Reshaping a minibinder against an MRH domain

The surface this binder covered was a stretch of beta strands and the loops around them, on an MRH domain-containing protein from Polysphondylium violaceum. The strands offered aromatic and aliphatic side chains, with polar and charged groups scattered among them. The binder, a 76-residue miniprotein, laid its first and third helices across this face. All the structures here, and every verdict on whether binding rose, fell or held, came from computation rather than measurement.

The target sequence: MFKLSVTLSFVSLFVLYIYAQTSPDTCFFNSGKNYFDLSTFTNRSFFLFLGGSGTFYFNVCGPNVQCTQQLGYEVSACENPLADVNSYIDLGVLSKGTFSLLNETGSTGVVLSTPSLQKCPQGSGNITSNIVLLCKAGAYPQALYAQVTNPCLYELFLIGNDACPQ

The starting binder: NDEPITDDEAIKVLKEEQVLQKEINDDYKKLKSGELTEEEFQARLTGRMSPEEYAELMVKVKKGREYIQSYLEPRQ

Folding the sequences together gives this model.
Amino acid sequence: MFKLSVTLSFVSLFVLYIYAQTSPDTCFFNSGKNYFDLSTFTNRSFFLFLGGSGTFYFNVCGPNVQCTQQLGYEVSACENPLADVNSYIDLGVLSKGTFSLLNETGSTGVVLSTPSLQKCPQGSGNITSNIVLLCKAGAYPQALYAQVTNPCLYELFLIGNDACPQ
Amino acid sequence: NDEPITDDEAIKVLKEEQVLQKEINDDYKKLKSGELTEEEFQARLTGRMSPEEYAELMVKVKKGREYIQSYLEPRQ
């Protein structure tokens, strides 16, 4: 009994270890008739600048290295604000990201919406980032611009071929 | 100029704006650290491009952003 229990625990840890280090499902998204393989967007160090706000660092389907190093936990996006150049603001915890269609048919792209642990400046809820992946056939993955429509929502725009449904 | 911007032109101009914003933000960090005086910061800001060149860029940037926003609007 005790030896069998230890053996099962060891196998479970090994499977969890493999799963934790290889998580390809975070870059595949199915919605209705639409299939998206977003693998060409991952393992990138995207950055964007917004005048009056700061520098945004982000990745898709994986942690951003800069953000994760500065914050001490895995995030997909962060800001280095001009107001405090020595700080980094969590814009989305990696494990909390969810995909949705940009439009009803999925023809224009995909949104990766990721809540953070950072409270909104207004004290209501937590900051969320939306990484907007715009469909453009034949395009290489590229960061375009950022905008902040309210202090709780950061929008980061990418464009690329694989944001188009297959 | 009321001609529609192409998608390739929108991408190009938005990336050009990003280069400019990076340079300005880098200099602002030097201002805050004391590496630049306010006078030196302003001289770098105005020395990158003339007011006329900047105004022309911002018109193109506005068109580029409007092109991208068209992806977000539902058809009526």

In the starting model, helix 1 ran from the target's K136, past its F49, to the loop carrying its L82. Helix 3 covered target residues L102, L134, Y145 and F157. Each step was made on the baseline, meaning the best design up to that point, and compared with it.

The first step was L72->T, in helix 3, where the binder's leucine rested against the target's L102 and F157. Following this swap, the binder was predicted to bind less tightly, and the baseline stood. Threonine still touched both residues, and the binder's Q69 gained a hydrogen bond to target Q147, but its Y71 lost one to the backbone of target C135. The shorter side chain probably filled the site less well.

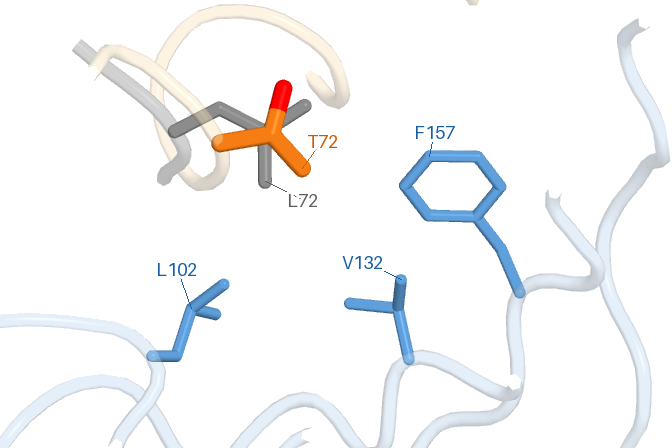
L72->T, with the old side chain in gray, the new one in orange, and target residues L102, V132 and F157 in blue. Throughout, dashed lines are the polar contacts of just the one model drawn; the text counts only contacts that most of the models share.

Next came Q18->W, in helix 1. The glutamine lay against the target's L48 and F49 and hydrogen bonded to the F49 backbone. Set beside the baseline, the variant was computed to bind far more weakly, and it was dropped. No reliable placement of the binder emerged. Tryptophan presumably could not reproduce the amide's bond to the strand and was too bulky for the space.

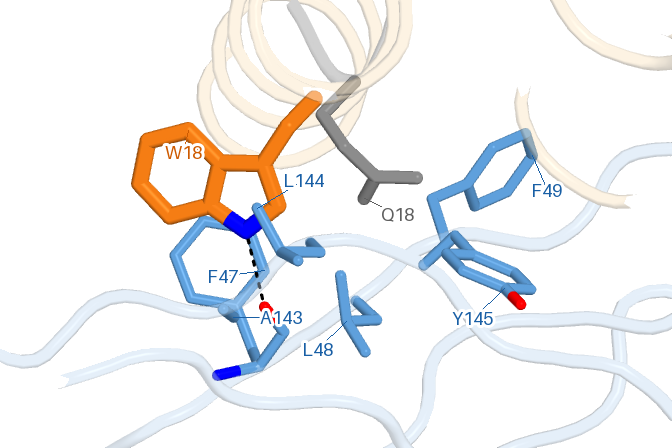
Q18->W among target residues F47, L48, F49, A143, L144 and Y145.

L72->S returned to the binder leucine that sat on target L102 and F157. The predicted direction for binding was downward, so leucine stayed. Serine reached only L102, and the binder's Y71 lost its contacts with target L134 and C135. New contacts from helix 1 to target L50 and Y145 did not compensate. As with threonine, the likely trouble was too little reach.

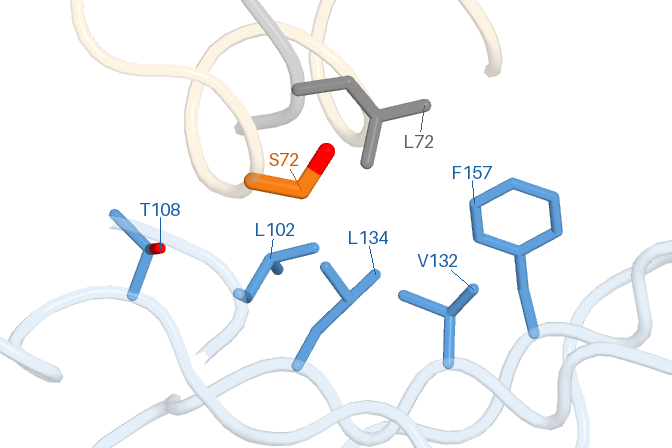
L72->S with target residues L102, T108, V132, L134 and F157.

L14->K changed a helix 1 leucine that only grazed the target's L144 and Y145. Against the baseline, it lost heavily on predicted binding and was discarded. The modelled complex was too uncertain to read contacts from. A plausible explanation is that lysine put a charge beside a hydrophobic patch, where it would have to shed water with no partner to pair with.

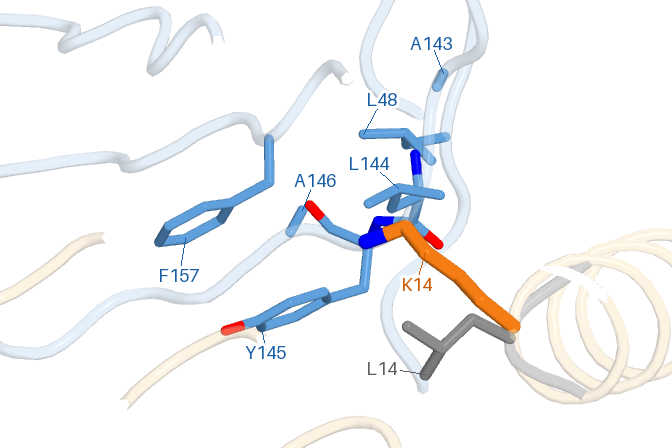
L14->K, with the variant laid onto the earlier design's pose, near target residues L48, L144, Y145 and F157.

D8->E lengthened a helix 1 acid that formed a salt bridge with the target's K136. The thing to know about this swap is that it left the modelled interaction about as strong as before, and it was not kept. Glutamate made the same bridge, and added contacts elsewhere, with target Y145 and T108, made no evident difference. The flexible lysine could apparently meet either acid.

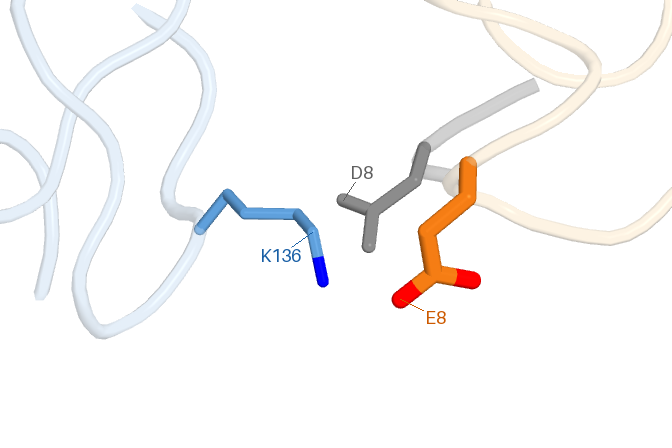
D8->E beside target residue K136.

K32->F lay farther along helix 1, where the lysine had no lasting contact with the target. With this swap, the binder was expected to bind more tightly, and the variant became the baseline. The phenylalanine settled against target L82, while the binder's L14 gained contact with target Y145 and its Q21 with target L50 and G51. Covering a loop leucine with an aromatic ring probably extended the hydrophobic interface and steadied the helix.

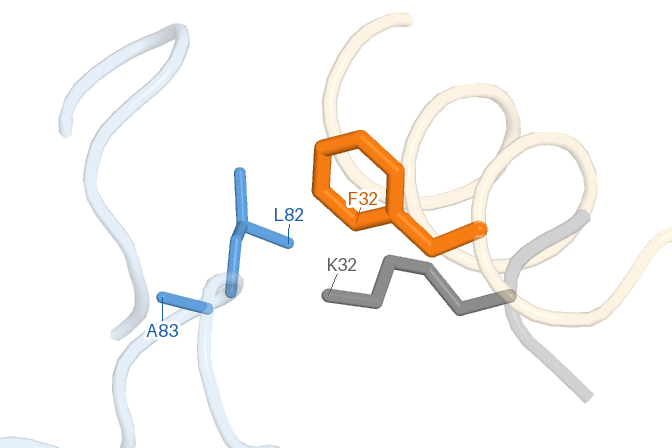
K32->F with target residues L82 and A83.

Then came L72->R. In the new baseline, this binder leucine leaned only on target L102. Of the two designs, the variant was the tighter binder by prediction, and it was carried forward. Arginine kept the L102 contact and formed a salt bridge with target E155, and the binder's Q69 picked up a hydrogen bond to target Y145. Its long stem seemed to supply the packing that threonine and serine gave less well, while its tip reached a complementary charge.

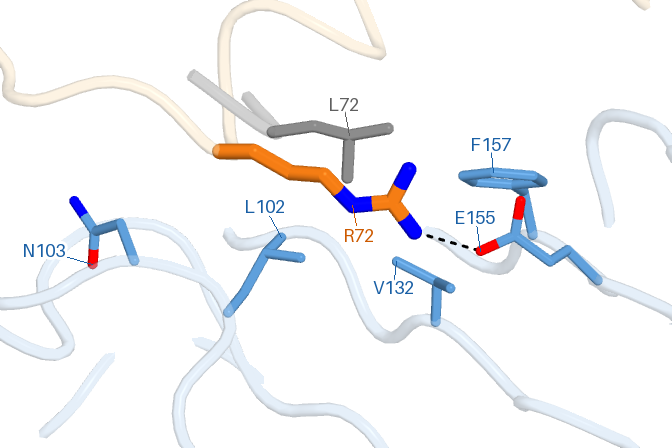
L72->R among target residues L102, N103, V132, E155 and F157.

The next step combined D7->E, Q21->N and K29->R, all in helix 1. The aspartate had paired with target K136, the glutamine had lain along target F49, L50 and G51, and the lysine had touched target L82. Predicted binding moved upward, and all three swaps entered the baseline. The binder's E7 kept the salt bridge and also packed against K136. Its N21 hydrogen bonded to the F49 backbone while staying against F49 and G51. Its R29 bonded to the target backbone at N80, P81 and L82 and to the N80 side chain, and lay against L82 and V85. Farther off, the backbone of binder E73 bonded to target N103. The added hydrogen bonds may have helped, but this step could not assign the gain to any one swap.

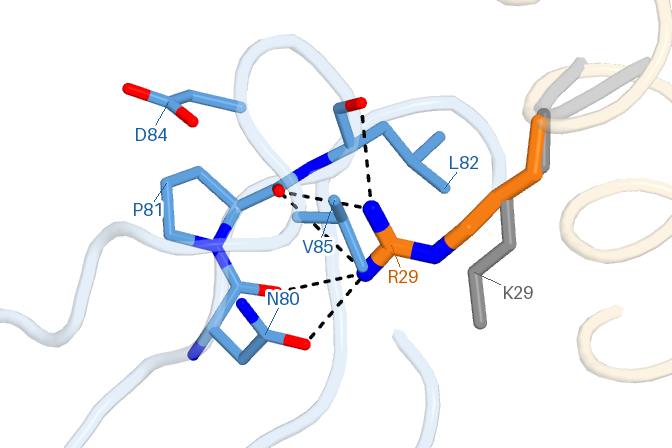
K29->R with target residues N80, P81, L82, D84 and V85.

N21->V replaced the binder's new asparagine, which bonded to the backbone of target F49 and touched F49 and G51. Against the baseline, this was a large predicted loss, and asparagine was retained. Valine touched only F49, and the binder shifted on the target, giving up contacts with target G52, Y145 and N103. Both glutamine and asparagine had been workable here, which suggests that this stretch of target backbone suited an amide better than a branched, nonpolar group.

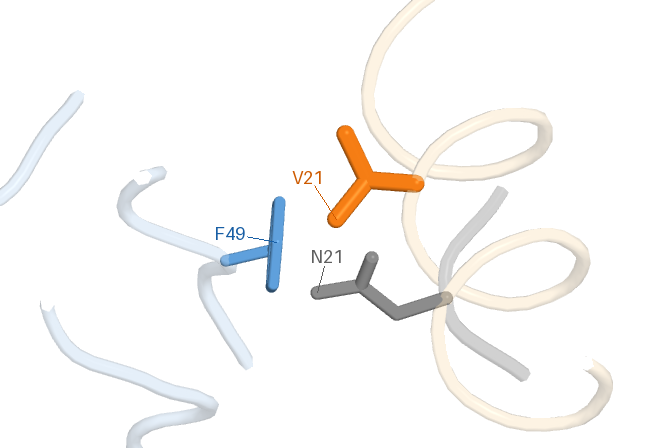
N21->V beside target residue F49, with the old binder laid onto the new pose.

E73->T fell in the loop after helix 3, where the binder's backbone hydrogen bonded to target N103. The main point is that the computed strength of the interaction hardly changed, and the baseline stayed. Threonine made only glancing contact with N103, so that peripheral bond was probably worth little.

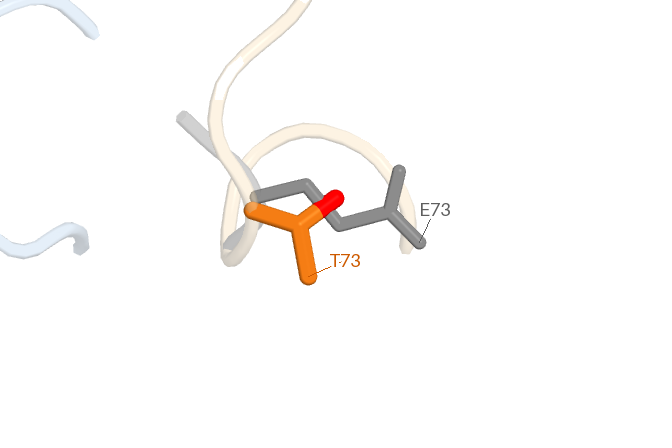
E73->T, with no target residue close enough to be drawn.

D26->E altered a helix 1 aspartate that had no consistent partner on the target. After the swap, the binder was predicted to bind about as tightly as the baseline, which was kept. Glutamate found no partner either, as one might expect when the same charge is retained away from the contact surface.

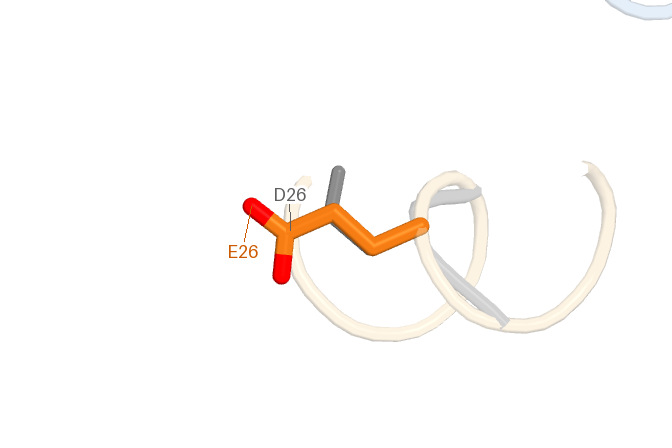
D26->E on the binder, with no target residue near enough to show.

Y71->D replaced a helix 3 tyrosine that lay across the target's L102, T108 and L134, with a backbone hydrogen bond to T108. Compared with the baseline, the variant bound far more weakly in the prediction and was set aside. Aspartate scarcely reached T108. The binder's R72 also lost its bridge to target E155, and the following loop let go of target N103 and T108, although binder Q69 gained a bond to target Q147. A small, charged group likely left the target's leucines poorly covered and unsettled the neighboring contacts.

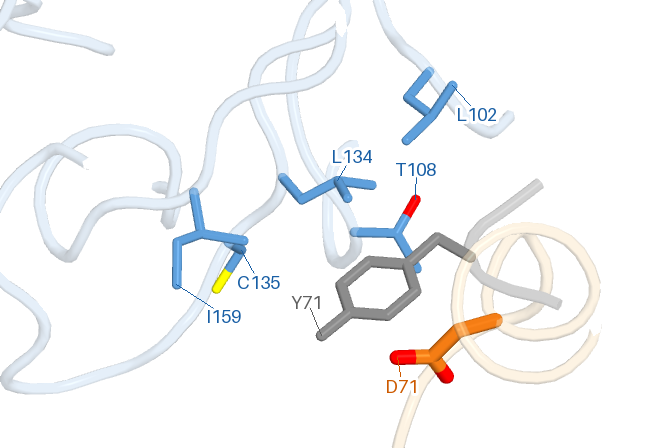
Y71->D among target residues L102, T108, L134, C135 and I159.

N25->Q, R29->K and Y71->L were made together. The binder's N25 had bonded to the target backbone at L50 and G52 and touched L82, its R29 had bonded to the target from N80 to L82, and its Y71 had covered target L102, T108 and L134. Taken together, they sent predicted binding down, and none was kept. Glutamine made a broader set of contacts, including hydrogen bonds to target L50, G54 and T55. Lysine kept the packing but not the hydrogen bonds, and leucine held only T108. Elsewhere, helix 1 gained contact with target L144 but lost packing on K136, G51 and G52. Removing the ring was a reasonable suspect, given the aspartate result, but the leucine was not tested alone.

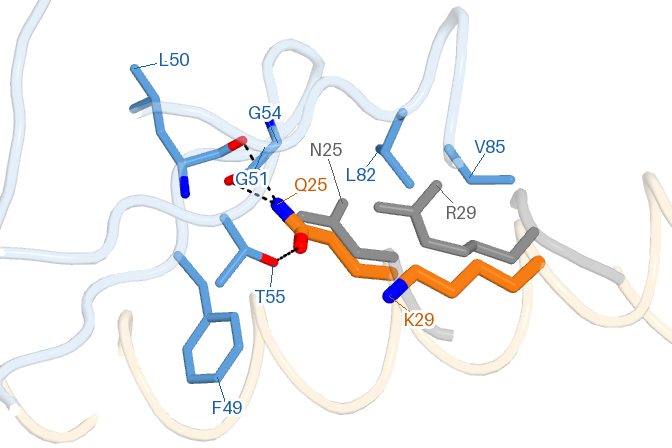
N25->Q and R29->K with target residues F49, L50, G51, G54, T55, L82 and V85.

L14->M revisited the binder leucine that by now rested on target Y145. Against the baseline, it came out as a likely tie in computed binding, and leucine remained. Methionine touched both L144 and Y145 on the target. Read alongside the lysine result, this suggested that the position could take a different shape so long as it stayed nonpolar.

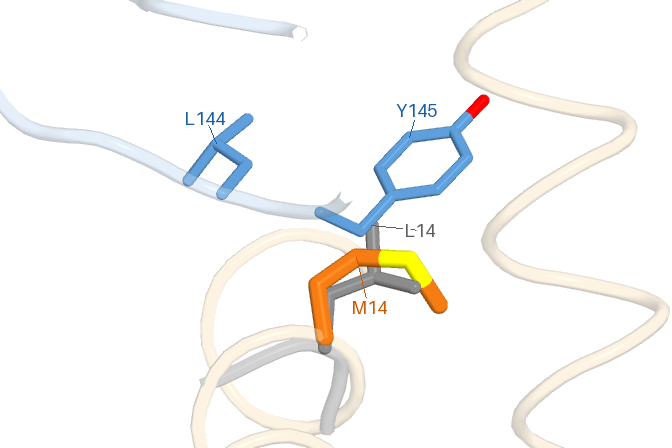
L14->M beside target residues L144 and Y145.

Y28->Q exchanged a helix 1 tyrosine that lay against target G52 and L82. What emerged was a predicted interaction of much the same strength, so the baseline held. Glutamine kept the L82 contact but not G52, and the binder's N21 lost touch with target G51. Those glycine contacts apparently contributed little, and this ring seemed dispensable.

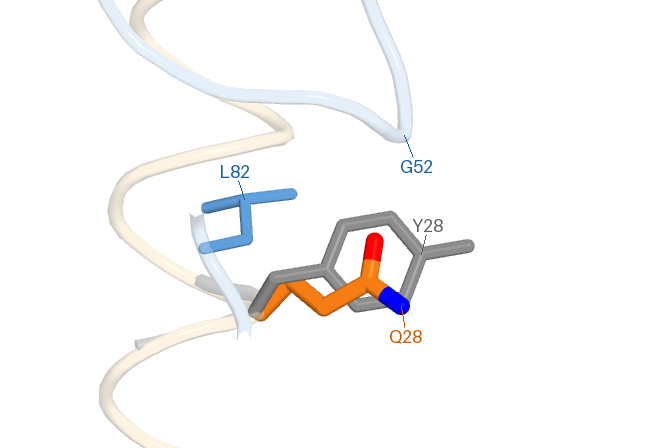
Y28->Q with target residues G52 and L82.

D8->N took the charge off a binder aspartate paired with target K136. Following this swap, the binder was expected to hold on about as tightly as before, and aspartate stayed. Asparagine hydrogen bonded to K136, while the binder's R29 lost its bond to the backbone of target P81. A neutral polar partner seemed sufficient, perhaps because the binder's E7 still offered the lysine a charge.

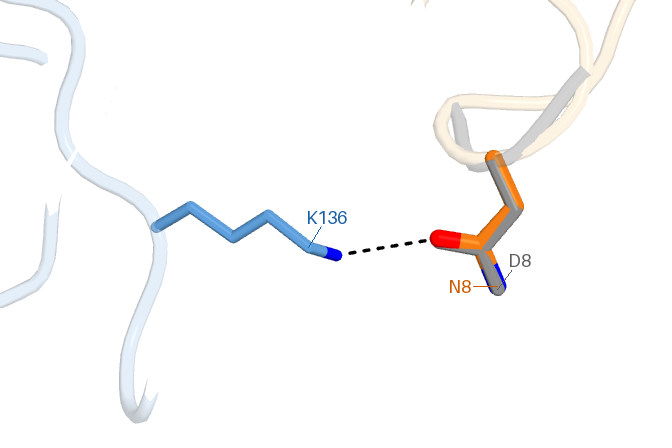
D8->N next to target residue K136.

R29->K was also tried by itself, replacing the binder arginine that hydrogen bonded to target N80, P81 and L82 and lay against L82 and V85. Variant and baseline were predicted to bind about the same, and arginine was kept. Lysine preserved the packing and made none of the hydrogen bonds. That network therefore seemed to matter less than its appearance suggested, and both triple swaps probably owed their outcomes mainly to their other changes.

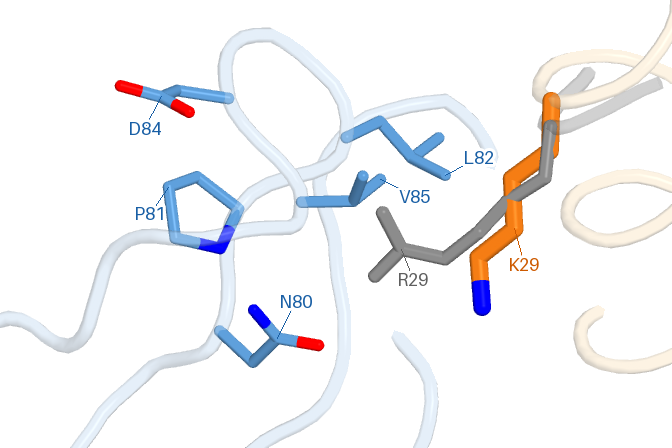
R29->K among target residues N80, P81, L82, D84 and V85.

The best design overall carried D7->E, Q21->N, K29->R, K32->F and L72->R. It was predicted to bind far better than the starting binder, and its interface was modelled with confidence.

Its sequence: NDEPITEDEAIKVLKEEQVLNKEINDDYRKLFSGELTEEEFQARLTGRMSPEEYAELMVKVKKGREYIQSYREPRQ

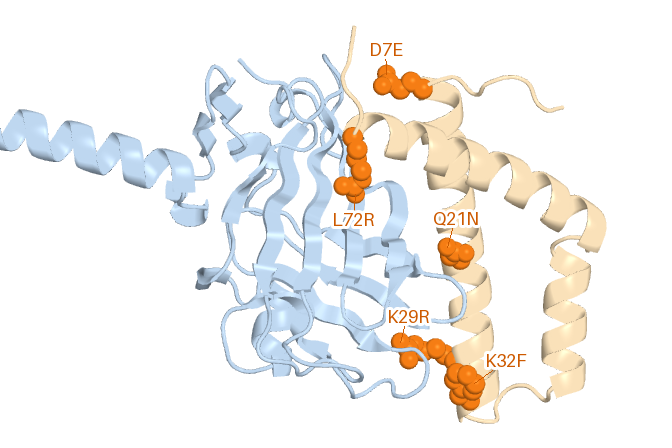
The whole final complex, with the target in pale blue, the binder in pale orange, and the side chains that differ from the start as orange spheres.

For this target, the predictions favored amides at binder positions 18 and 21, where glutamine and asparagine bonded to the backbone of target F49, and a nonpolar side chain at position 14, beside target L144 and Y145. On helix 3 they favored tyrosine at 71, over target L102, T108 and L134, and arginine at 72, long enough to lie on L102 and reach target E155. Phenylalanine at 32 usefully extended the interface over target L82 and A83. The binder's I11 and I68 also sat on the hydrophobic strands, though neither was varied.

The predictions were tolerant of the swaps tried at binder positions 8, 26, 28, 29 and 73, where gaining or losing a contact often meant little. They disfavored short polar residues at 72 and, most strongly, a bulky ring at 18, valine at 21, and a charged side chain against the hydrophobic surface at 14 or 71.